# Antibody mutations at the interface with human Protogenin

The target is a fibronectin type-III domain of human Protogenin: APKSPELHLEPLNCTTISVRWQQDVEDTAAIQGYKLYYKEEGQQENGPIFLDTKDLLYTLSGLDPRRKYHVRLLAYNNIDDGYQADQTVSTPGCVSVRDR

The starting antibody Fv, numbered sequentially along each chain: VH: EVQLVESGGGLVQPGGSLRLSCAASGFTFHHFSMNWVRQAPGKGLEWVGEIRSKNTGGTTHYAESVKGRFTISRDDSKNSLYLQMNSLKTEDTAVYYCARAYGVYPTSGGSAYSLDPWGQGTTVTVSS VL: DIVMTQTPLSLSVTPGQPASISCKSSQSFSEKYGKFFLNWVLQKPGQSPQRLIYETSRRASGVPDRFSGSGSGTDFTLKISRVEAEDVGVYYCMQGLGPVTFGQGTKLEIK

Structure prediction before any mutation:
């Protein structure tokens, strides 16, 4: 089974999380793609979002501000799913500047 | 208790228009892509179209039989899905279901890993 | 579009006996994603459709373990190990790779 990806999450704004990953080089020749899952803490998980072998970045948009999100990512091959990576990040509040 | 409830069905003449609604509750609506599927009397299921969630592009896709005549839209602030049907034909007579998509292949229009749940349906009859 | 062909279109089964429904696609699903987008949907009499099997073989929540799915390539199968009265309805296979298409349906009745 493919090894777990090295997963990195970064909120880009109050409704968007950047999902980046790296897969072990020895695995990359055999994998067929990636499955990405996400959920807000306490909510139903959405996914998989199927990604190609060339993908190393996915932008999760349309999220809620000030919420905790779990992201799971795994590579798969023609036999089975690989080991998952699981990371958590919170979206910030939306910046509000009051005009005077 | 995830629920989808369709409304807006009725009797309409050929060439007419009708707008269907689907009210969603029990889940975070804007995270999920949504689909319309129809079933003509005594027939099987036929996919009508989809509208993607924002994080998978927000795009719409349609079956060839309805392209150019039907428009799918959504209002995430109201947890609502819509189907605008124009230039209706007798062949459009069916029960129309909304369904939530679980998972997609982003580069393939009309994809759905699975559909769950389905609404109760609303009946559209196109007859002169 | 991928055409899904079900056999049989009608099935009458004595309670307690097994049932098997075949679904064949007009072209082999892609090696990358095909098996992941194969679903079975049940429509009981007077009800809306409900998800039964997804990802070829995974049972939806609340579906009894007497239901099982299998297959690959162009050939997929739904099996019911022991048919019960509550299993009556129409079973559809669905491919979701895109655009979504359904088989014609298989009506299951009790003898």
């Amino acid at each position: 089974a493919p090894k777990s990806p090295e997963l990195h999450l970064e909120p880009l704004n109050c409704t968007t999380i950047s999902v980046r990953w790296q897969q072990d080089v020895e695995d990359t020749a055999a994998i067929q793609g990636y499955k990405l899952y996400y959920k807000e803490e306490g909510q139903q998980e959405n996914g998989p979002i199927f990604l190609d072998t060339k993908d190393l970045l996915y932008t999760l948009s349309g999220l809620d501000p000030r919420r905790k999100y779990h992201v799971r990512l795994l590579a798969y091959n023609n036999i089975d799913d690989g080991y998952q990576a699981d990371q958590t990040v919170s979206t910030p509040g939306c910046v509000s500047v009051r005009d005077r | 208790e995830v629920q989808l409830v369709e409304s807006g069905g009725g009797l309409v003449q050929p060439g007419g228009s009708l707008r269907l609604s689907c009210a969603a509750s029990g889940f975070t609506f804007h995270h999920f892509s949504m689909n319309w599927v129809r079933q003509a009397p005594g027939k099987g299921l036929e996919w009508v179209g989809e509208i993607r969630s924002k994080n998978t592009g927000g795009t719409t896709h349609y079956a060839e039989s309805v392209k150019g005549r039907f428009t799918i839209s959504r209002d995430d602030s109201k947890n609502s899905l819509y189907l605008q049907m124009n230039s209706l034909k007798t062949e459009d007579t069916a029960v129309y279901y909304c369904a939530r998509a679980y998972g997609v292949y982003p580069t393939s229009g009309g994809s759905a890993y699975s559909l769950d749940p389905w609404g109760q349906g609303t009946t559209v009859t196109v007859s002169s | 579009d991928i055409v899904m062909t079900q056999t049989p279109l009608s099935l009458s089964v004595t309670p307690g006996q097994p049932a098997s429904i075949s679904c064949k696609s007009s072209q082999s699903f892609s090696e990358k994603y095909g098996k992941f987008f194969l679903n079975w949907v049940l429509q009981k009499p007077g009800q809306s459709p409900q998800r039964l099997i997804y990802e070829t073989s995974r049972r939806a929540s609340g579906v009894p373990d007497r239901f099982s799915g299998s297959g690959s390539g162009t050939d997929f199968t739904l099996k019911i190990s022991r048919v019960e009265a509550e299993d009556v309805g129409v079973y559809y296979c669905m491919q979701g790779l895109g655009p979504v298409t359904f088989g014609q349906g298989t009506k299951l009745e009790i003898k």

All structures and outcomes here are computed predictions, and none has been tested experimentally.

## Step 1: H:T56S and H:Y113I

H:T56 in CDR-H2 rests against target I49, while H:Y113 in CDR-H3 covers P48 and F50. (H: and L: mark the antibody's heavy and light chains; target residues have no prefix.)

The double mutant scores far below the starting design, which remains the current lead. No reliable binding pose emerges. Trimming both side chains may leave too little hydrophobic contact with P48–F50, but their effects cannot be separated.

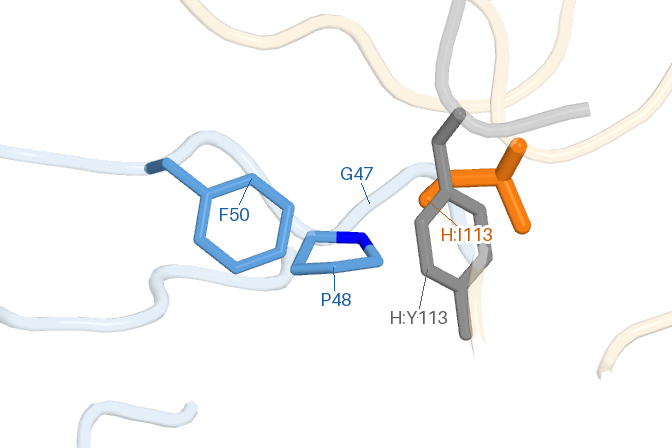
H:Y113I beside G47, P48 and F50, with the old side chain in gray, the new one in orange and target residues in blue. Throughout, dashed lines are the polar contacts of just the one model drawn; the discussion ignores those that don't recur across predictions.

## Step 2: L:E31P

L:E31 in CDR-L1 only grazes Q32. With proline there, the predicted effect is neutral, and the mutation is not kept. L:P31 makes no lasting target contact, which suggests that the glutamate contributes little.

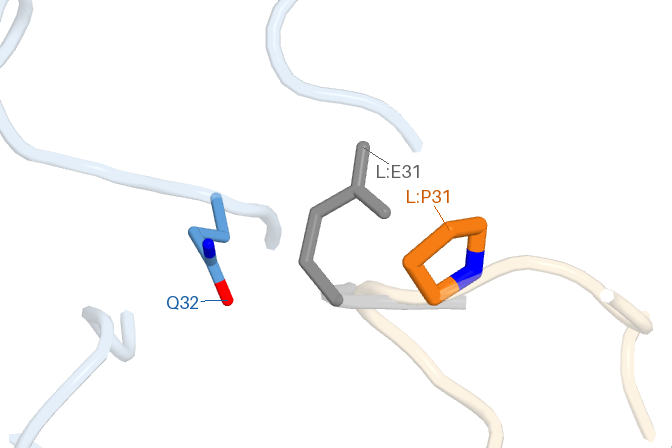
L:E31P near target Q32.

## Step 3: H:H30V and L:E31N

H:H30 in CDR-H1 hydrogen-bonds to D64 and the G62 backbone, while L:E31 brushes Q32.

Together these mutations are computed to be strongly unfavorable, and the antibody cannot be placed with confidence. Valine's side chain cannot hydrogen-bond and L:31 tolerates proline, so H:H30V is the likelier cause, although it is not tested alone.

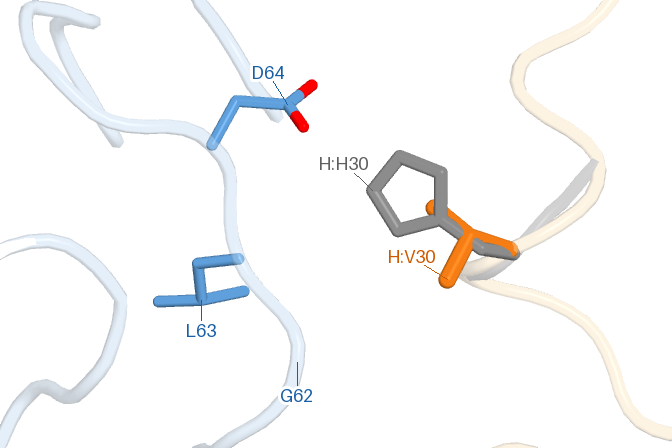
H:H30V overlaid on the current lead's pose, near G62, L63 and D64.

## Step 4: H:T56F

The small threonine that leans on I49 becomes a phenylalanine. This variant scores above the start and becomes the current lead.

H:F56 still meets I49, and its ring probably covers that hydrophobic side chain more fully. Other contacts shift too: H:V2 reaches Q44, the H:G103 backbone hydrogen-bonds to N46, and L:R58 forms a salt bridge with D80. Meanwhile, H:K54 lets go of S61 and G62, and H:N55 stops packing against Y38.

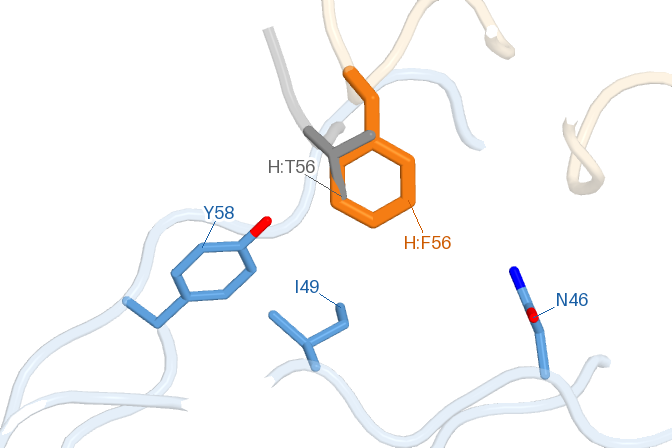
H:T56F among target N46, I49 and Y58.

## Step 5: H:N55G

Next door in CDR-H2, H:N55 hydrogen-bonds to Y38 and lies against S61. The predicted effect of removing its side chain is positive, so H:G55 joins H:F56 in the current lead.

Glycine only skims S61 and G62, so direct contacts do not explain the gain. Its backbone freedom may let the loop settle more comfortably around the neighboring ring.

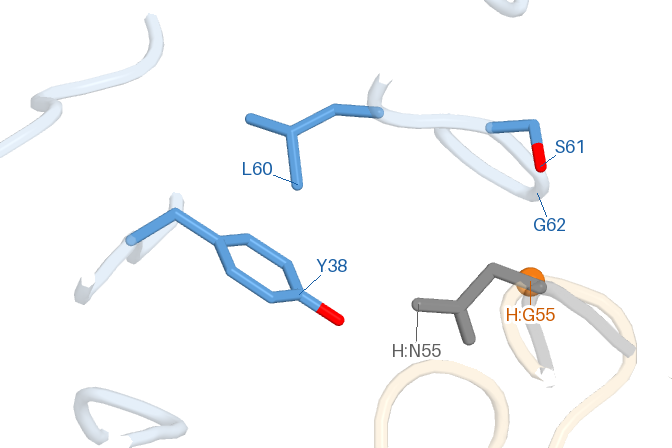
H:N55G with target Y38, L60, S61 and G62.

## Step 6: H:Y113F

This mutation removes just the hydroxyl from the tyrosine covering P48 and F50. The result scores far below the current lead.

Phenylalanine keeps the same partners, and elsewhere the L:R58 salt bridge to D80 disappears. The hydroxyl might help organize CDR-H3, but the local contacts do not account for so large a drop.

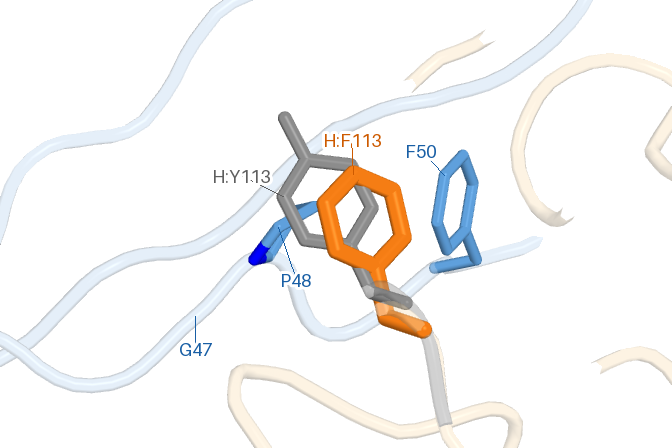
H:Y113F beside target G47, P48 and F50.

## Step 7: H:H30G

Glycine replaces the CDR-H1 histidine that hydrogen-bonds to D64. The change is computed to be unfavorable. H:G30 has no stable contact with the target, so the missing hydrogen bond is a plausible cause, perhaps along with a floppier loop.

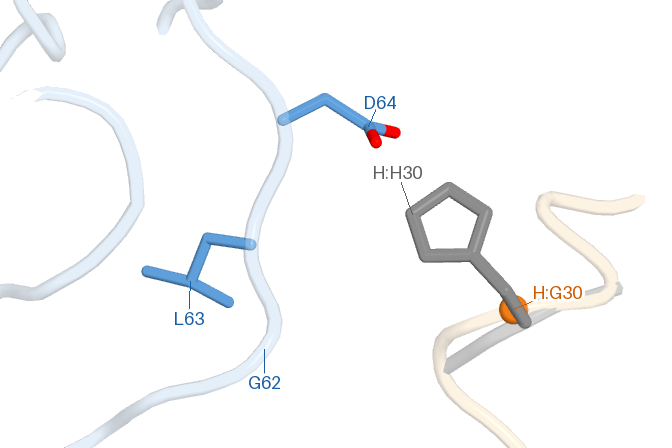
H:H30G near target G62, L63 and D64.

## Step 8: H:T28Y

H:T28 in CDR-H1 hydrogen-bonds to Q43. Swapping in tyrosine has a strongly negative predicted effect.

H:Y28 hydrogen-bonds to E40 and lies against E40 and Q43, and CDR-H3 gains contacts with I49 and F50. However, H:V2 and H:F27 leave Q44, and H:H31 loses its packing against Y38. The bulky ring seems to make its own contacts at its neighbors' expense.

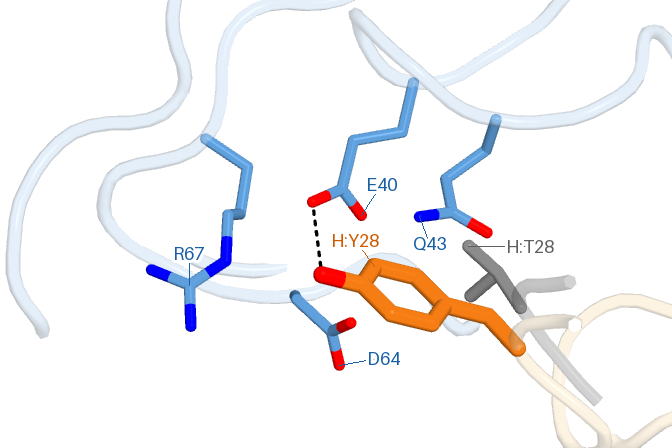
H:T28Y among target E40, Q43, D64 and R67.

## Step 9: H:F32N

H:F32 in CDR-H1 lies along the target loop formed by Q44, E45 and N46. The asparagine variant scores far below the current lead and yields no dependable pose. Although this loop is polar, a small amide apparently cannot replace the broad surface that the ring offers it.

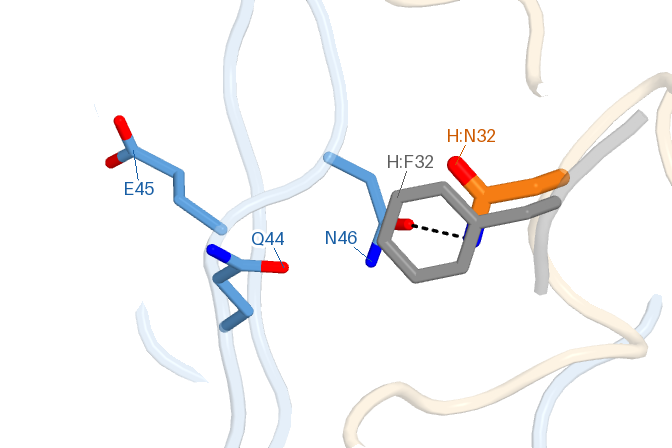
H:F32N alongside target Q44, E45 and N46.

## Step 10: L:F36E

L:F36 in CDR-L1 nestles against K35, F50 and Y76. Glutamate at this position is computed to be unfavorable.

L:E36 forms a salt bridge with K35 and still touches F50, but loses Y76. Elsewhere H:V104 gains a backbone hydrogen bond to F50, while H:F27 parts from Q44 and L:R58 from D80. The new charge pair probably does not repay the cost of putting a carboxylate among aromatic rings.

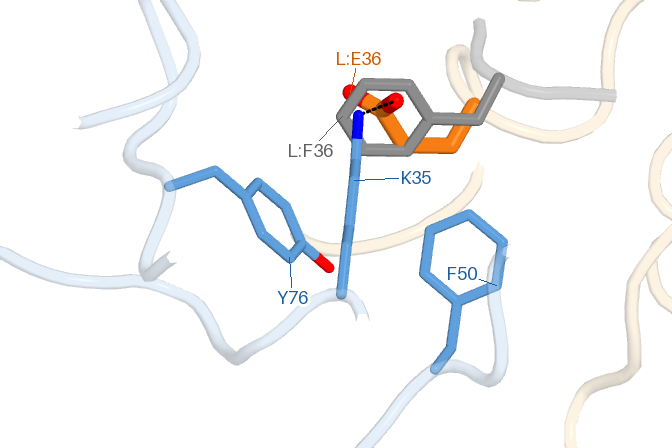
L:F36E with target K35, F50 and Y76.

## Step 11: L:F36M

The same phenylalanine, against K35, F50 and Y76, now becomes methionine. This variant scores below the current lead.

Methionine reaches all the same residues, so the partners alone do not explain the result. A flat, rigid ring may fit this aromatic patch better than a flexible hydrophobic chain does.

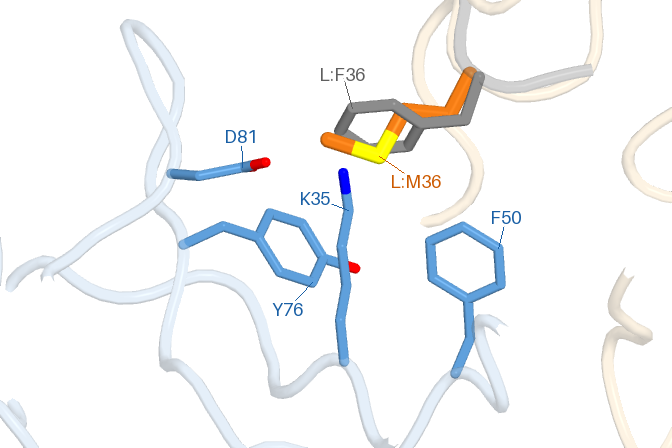
L:F36M with target K35, F50, Y76 and D81.

## Step 12: H:G55A and H:F56L

In CDR-H2, H:G55 lightly touches S61 and G62, and H:F56 sits on I49. For this pair of mutations, the predicted effect is strongly negative.

Alanine grazes Y58 and S61, while leucine leaves I49 and only brushes Y58. H:V2, H:F27 and H:F32 all lose Q44, although H:V104 gains a backbone hydrogen bond to F50. The missing ring, the reduced backbone freedom or both could be responsible.

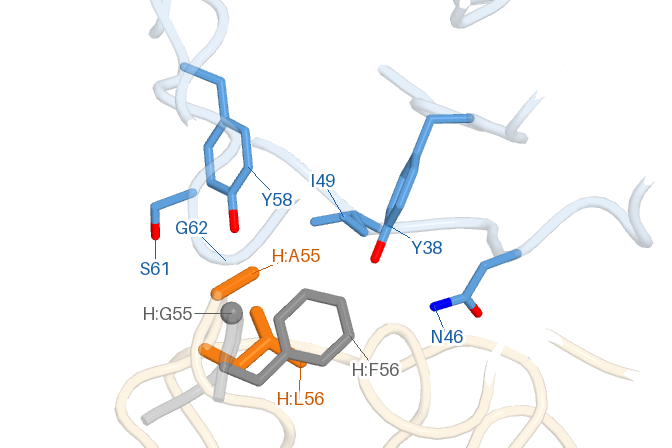
H:G55A and H:F56L among target Y38, N46, I49, Y58, S61 and G62.

## Step 13: H:F32R

Arginine takes the place of the ring spanning Q44, E45 and N46. It is computed to be highly unfavorable.

H:R32 hydrogen-bonds to N46 and rests against it, but gives up Q44 and E45. H:V2 and H:F27 also lose Q44, and the H:H31 backbone loses its bond to Y38, while CDR-H3 gains contacts with I49 and F50. Taken with step 9, this suggests that the ring helps seat CDR-H1 along the whole loop.

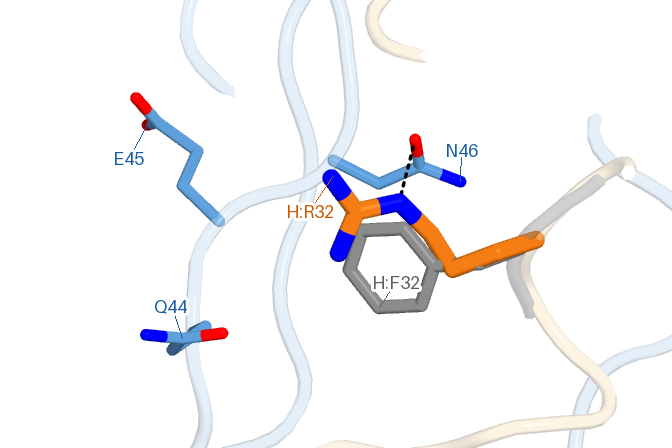
H:F32R alongside target Q44, E45 and N46.

## Step 14: L:F37P

L:F37 in CDR-L1 is one of the rings around F50. The proline variant scores about level with the current lead and is not carried forward.

L:P37 makes no persistent contact, L:F36 loses F50 and Y76, and L:R58 loses D80. In exchange, H:Y105 and H:P106 close in on F50, and the L:E31 backbone hydrogen-bonds to Q32. These gains may offset the losses, with CDR-H3 taking over the covering of F50.

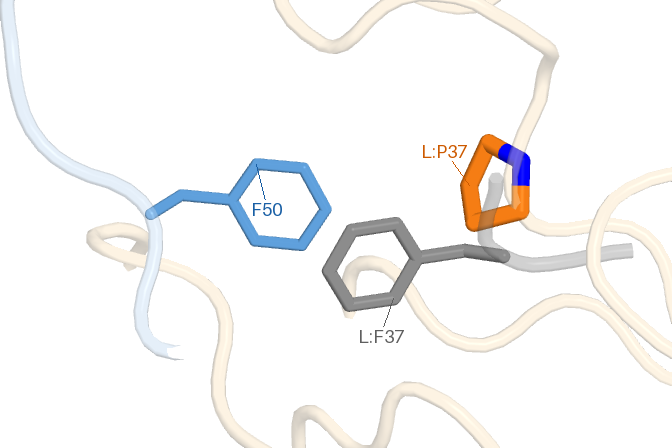
L:F37P next to target F50.

## Step 15: H:H30E and H:Y102Q

H:H30 hydrogen-bonds to D64, and H:Y102 in CDR-H3 skims the stretch from Q44 to G47. The double mutant scores far below the current lead.

No convincing pose is found. Glutamate would put a negative charge near D64, so repulsion is plausible, but the loss of the tyrosine may matter as well.

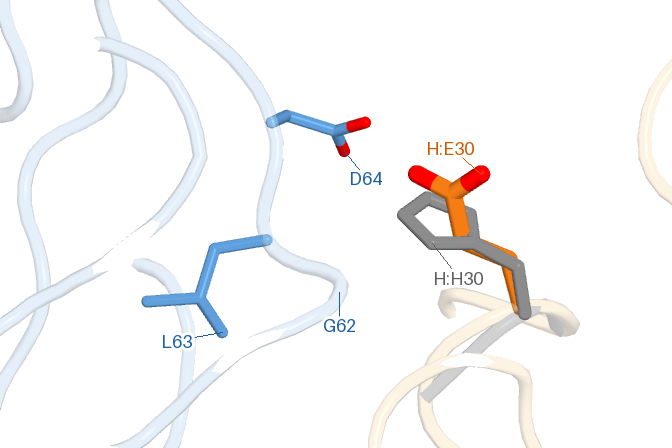
H:H30E overlaid on the current lead's pose, near G62, L63 and D64.

## Step 16: L:E55W

L:E55 in CDR-L2 forms a salt bridge with K35 but also sits near the like-charged D81. With tryptophan, the predicted effect is strongly negative, and the binding pose becomes uncertain. Losing the salt bridge and adding bulk probably outweigh any relief from repulsion.

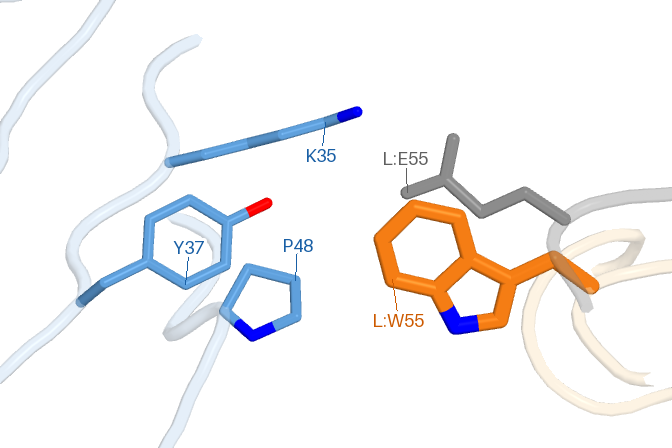
L:E55W near target K35, Y37 and P48.

## Step 17: H:F56V

The ring resting on I49 becomes a compact, branched valine. This mutation is computed to be very unfavorable.

Valine still touches I49, H:K54 reaches G62, and the H:G55 backbone hydrogen-bonds to Y58 and S61. L:R58 moves away from the like-charged K35, but H:V2 and H:F27 lose Q44. A short side chain may draw CDR-H2 inward and tilt the antibody off Q44, which would also fit threonine's weaker showing.

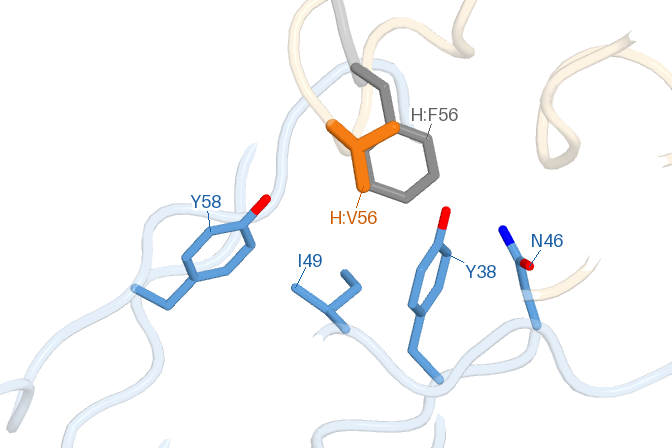
H:F56V among target Y38, N46, I49 and Y58.

## Step 18: H:T28V and L:R58K

H:T28 hydrogen-bonds to Q43, while L:R58 in CDR-L2 pairs with D80 and D81, close to the like-charged K35. The combination scores above the current lead and replaces it.

H:V28 now packs against Q43. L:K58 keeps the D81 salt bridge and stays near K35, but no longer pairs with D80. Valine is close to threonine in size and may avoid the disruption seen with tyrosine, though neither mutation can be credited alone.

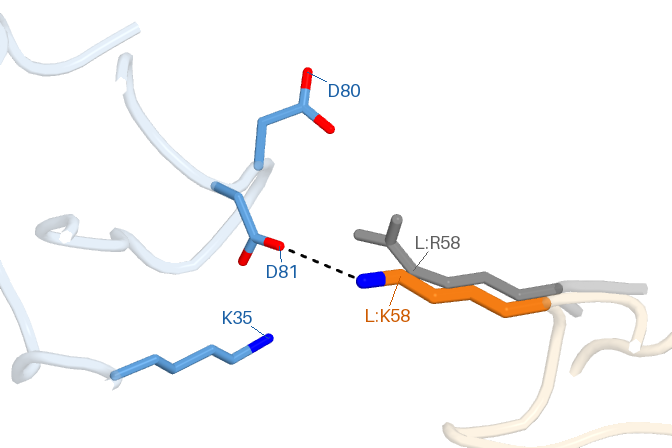
L:R58K with target K35, D80 and D81.

## What the predictions favor for this target

The best design carries H:T28V, H:N55G, H:T56F and L:R58K, has a confidently predicted interface and scores far above the start: VH: EVQLVESGGGLVQPGGSLRLSCAASGFVFHHFSMNWVRQAPGKGLEWVGEIRSKGFGGTTHYAESVKGRFTISRDDSKNSLYLQMNSLKTEDTAVYYCARAYGVYPTSGGSAYSLDPWGQGTTVTVSS VL: DIVMTQTPLSLSVTPGQPASISCKSSQSFSEKYGKFFLNWVLQKPGQSPQRLIYETSKRASGVPDRFSGSGSGTDFTLKISRVEAEDVGVYYCMQGLGPVTFGQGTKLEIK

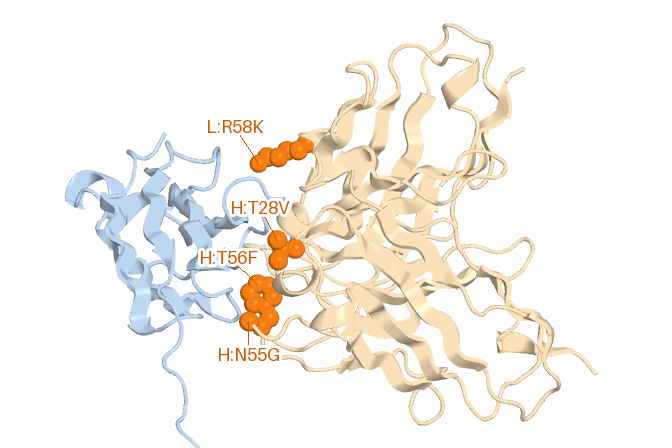
The final complex, with the target in pale blue, the antibody in pale orange and side chains that differ from the start as orange spheres.

The predictions favor aromatic side chains around P48–F50: phenylalanine at H:56 against I49, tyrosine with its hydroxyl at H:113 over P48 and F50, and phenylalanine at L:36 against K35, F50 and Y76. Along Q43–N46, they favor phenylalanine at H:32 and a compact residue at H:28. Glycine is preferred to asparagine at H:55.

The favored polar contacts are histidine at H:30 facing D64 and glutamate at L:55 facing K35. The best design also has H:H31 against Y38 and Y69, H:R100 bonded to Q44 and L:K58 paired with D81, though none of these is tested separately. L:31 and L:37 appear more forgiving, since each accepts proline.

The predictions argue against shrinking the key rings, exchanging them for charged or polar groups, or putting bulky aromatics at H:28 or L:55. A new hydrogen bond or salt bridge is not enough on its own: at H:28, H:32 and L:36, variants that gain one lose surrounding packing and score below the design they came from.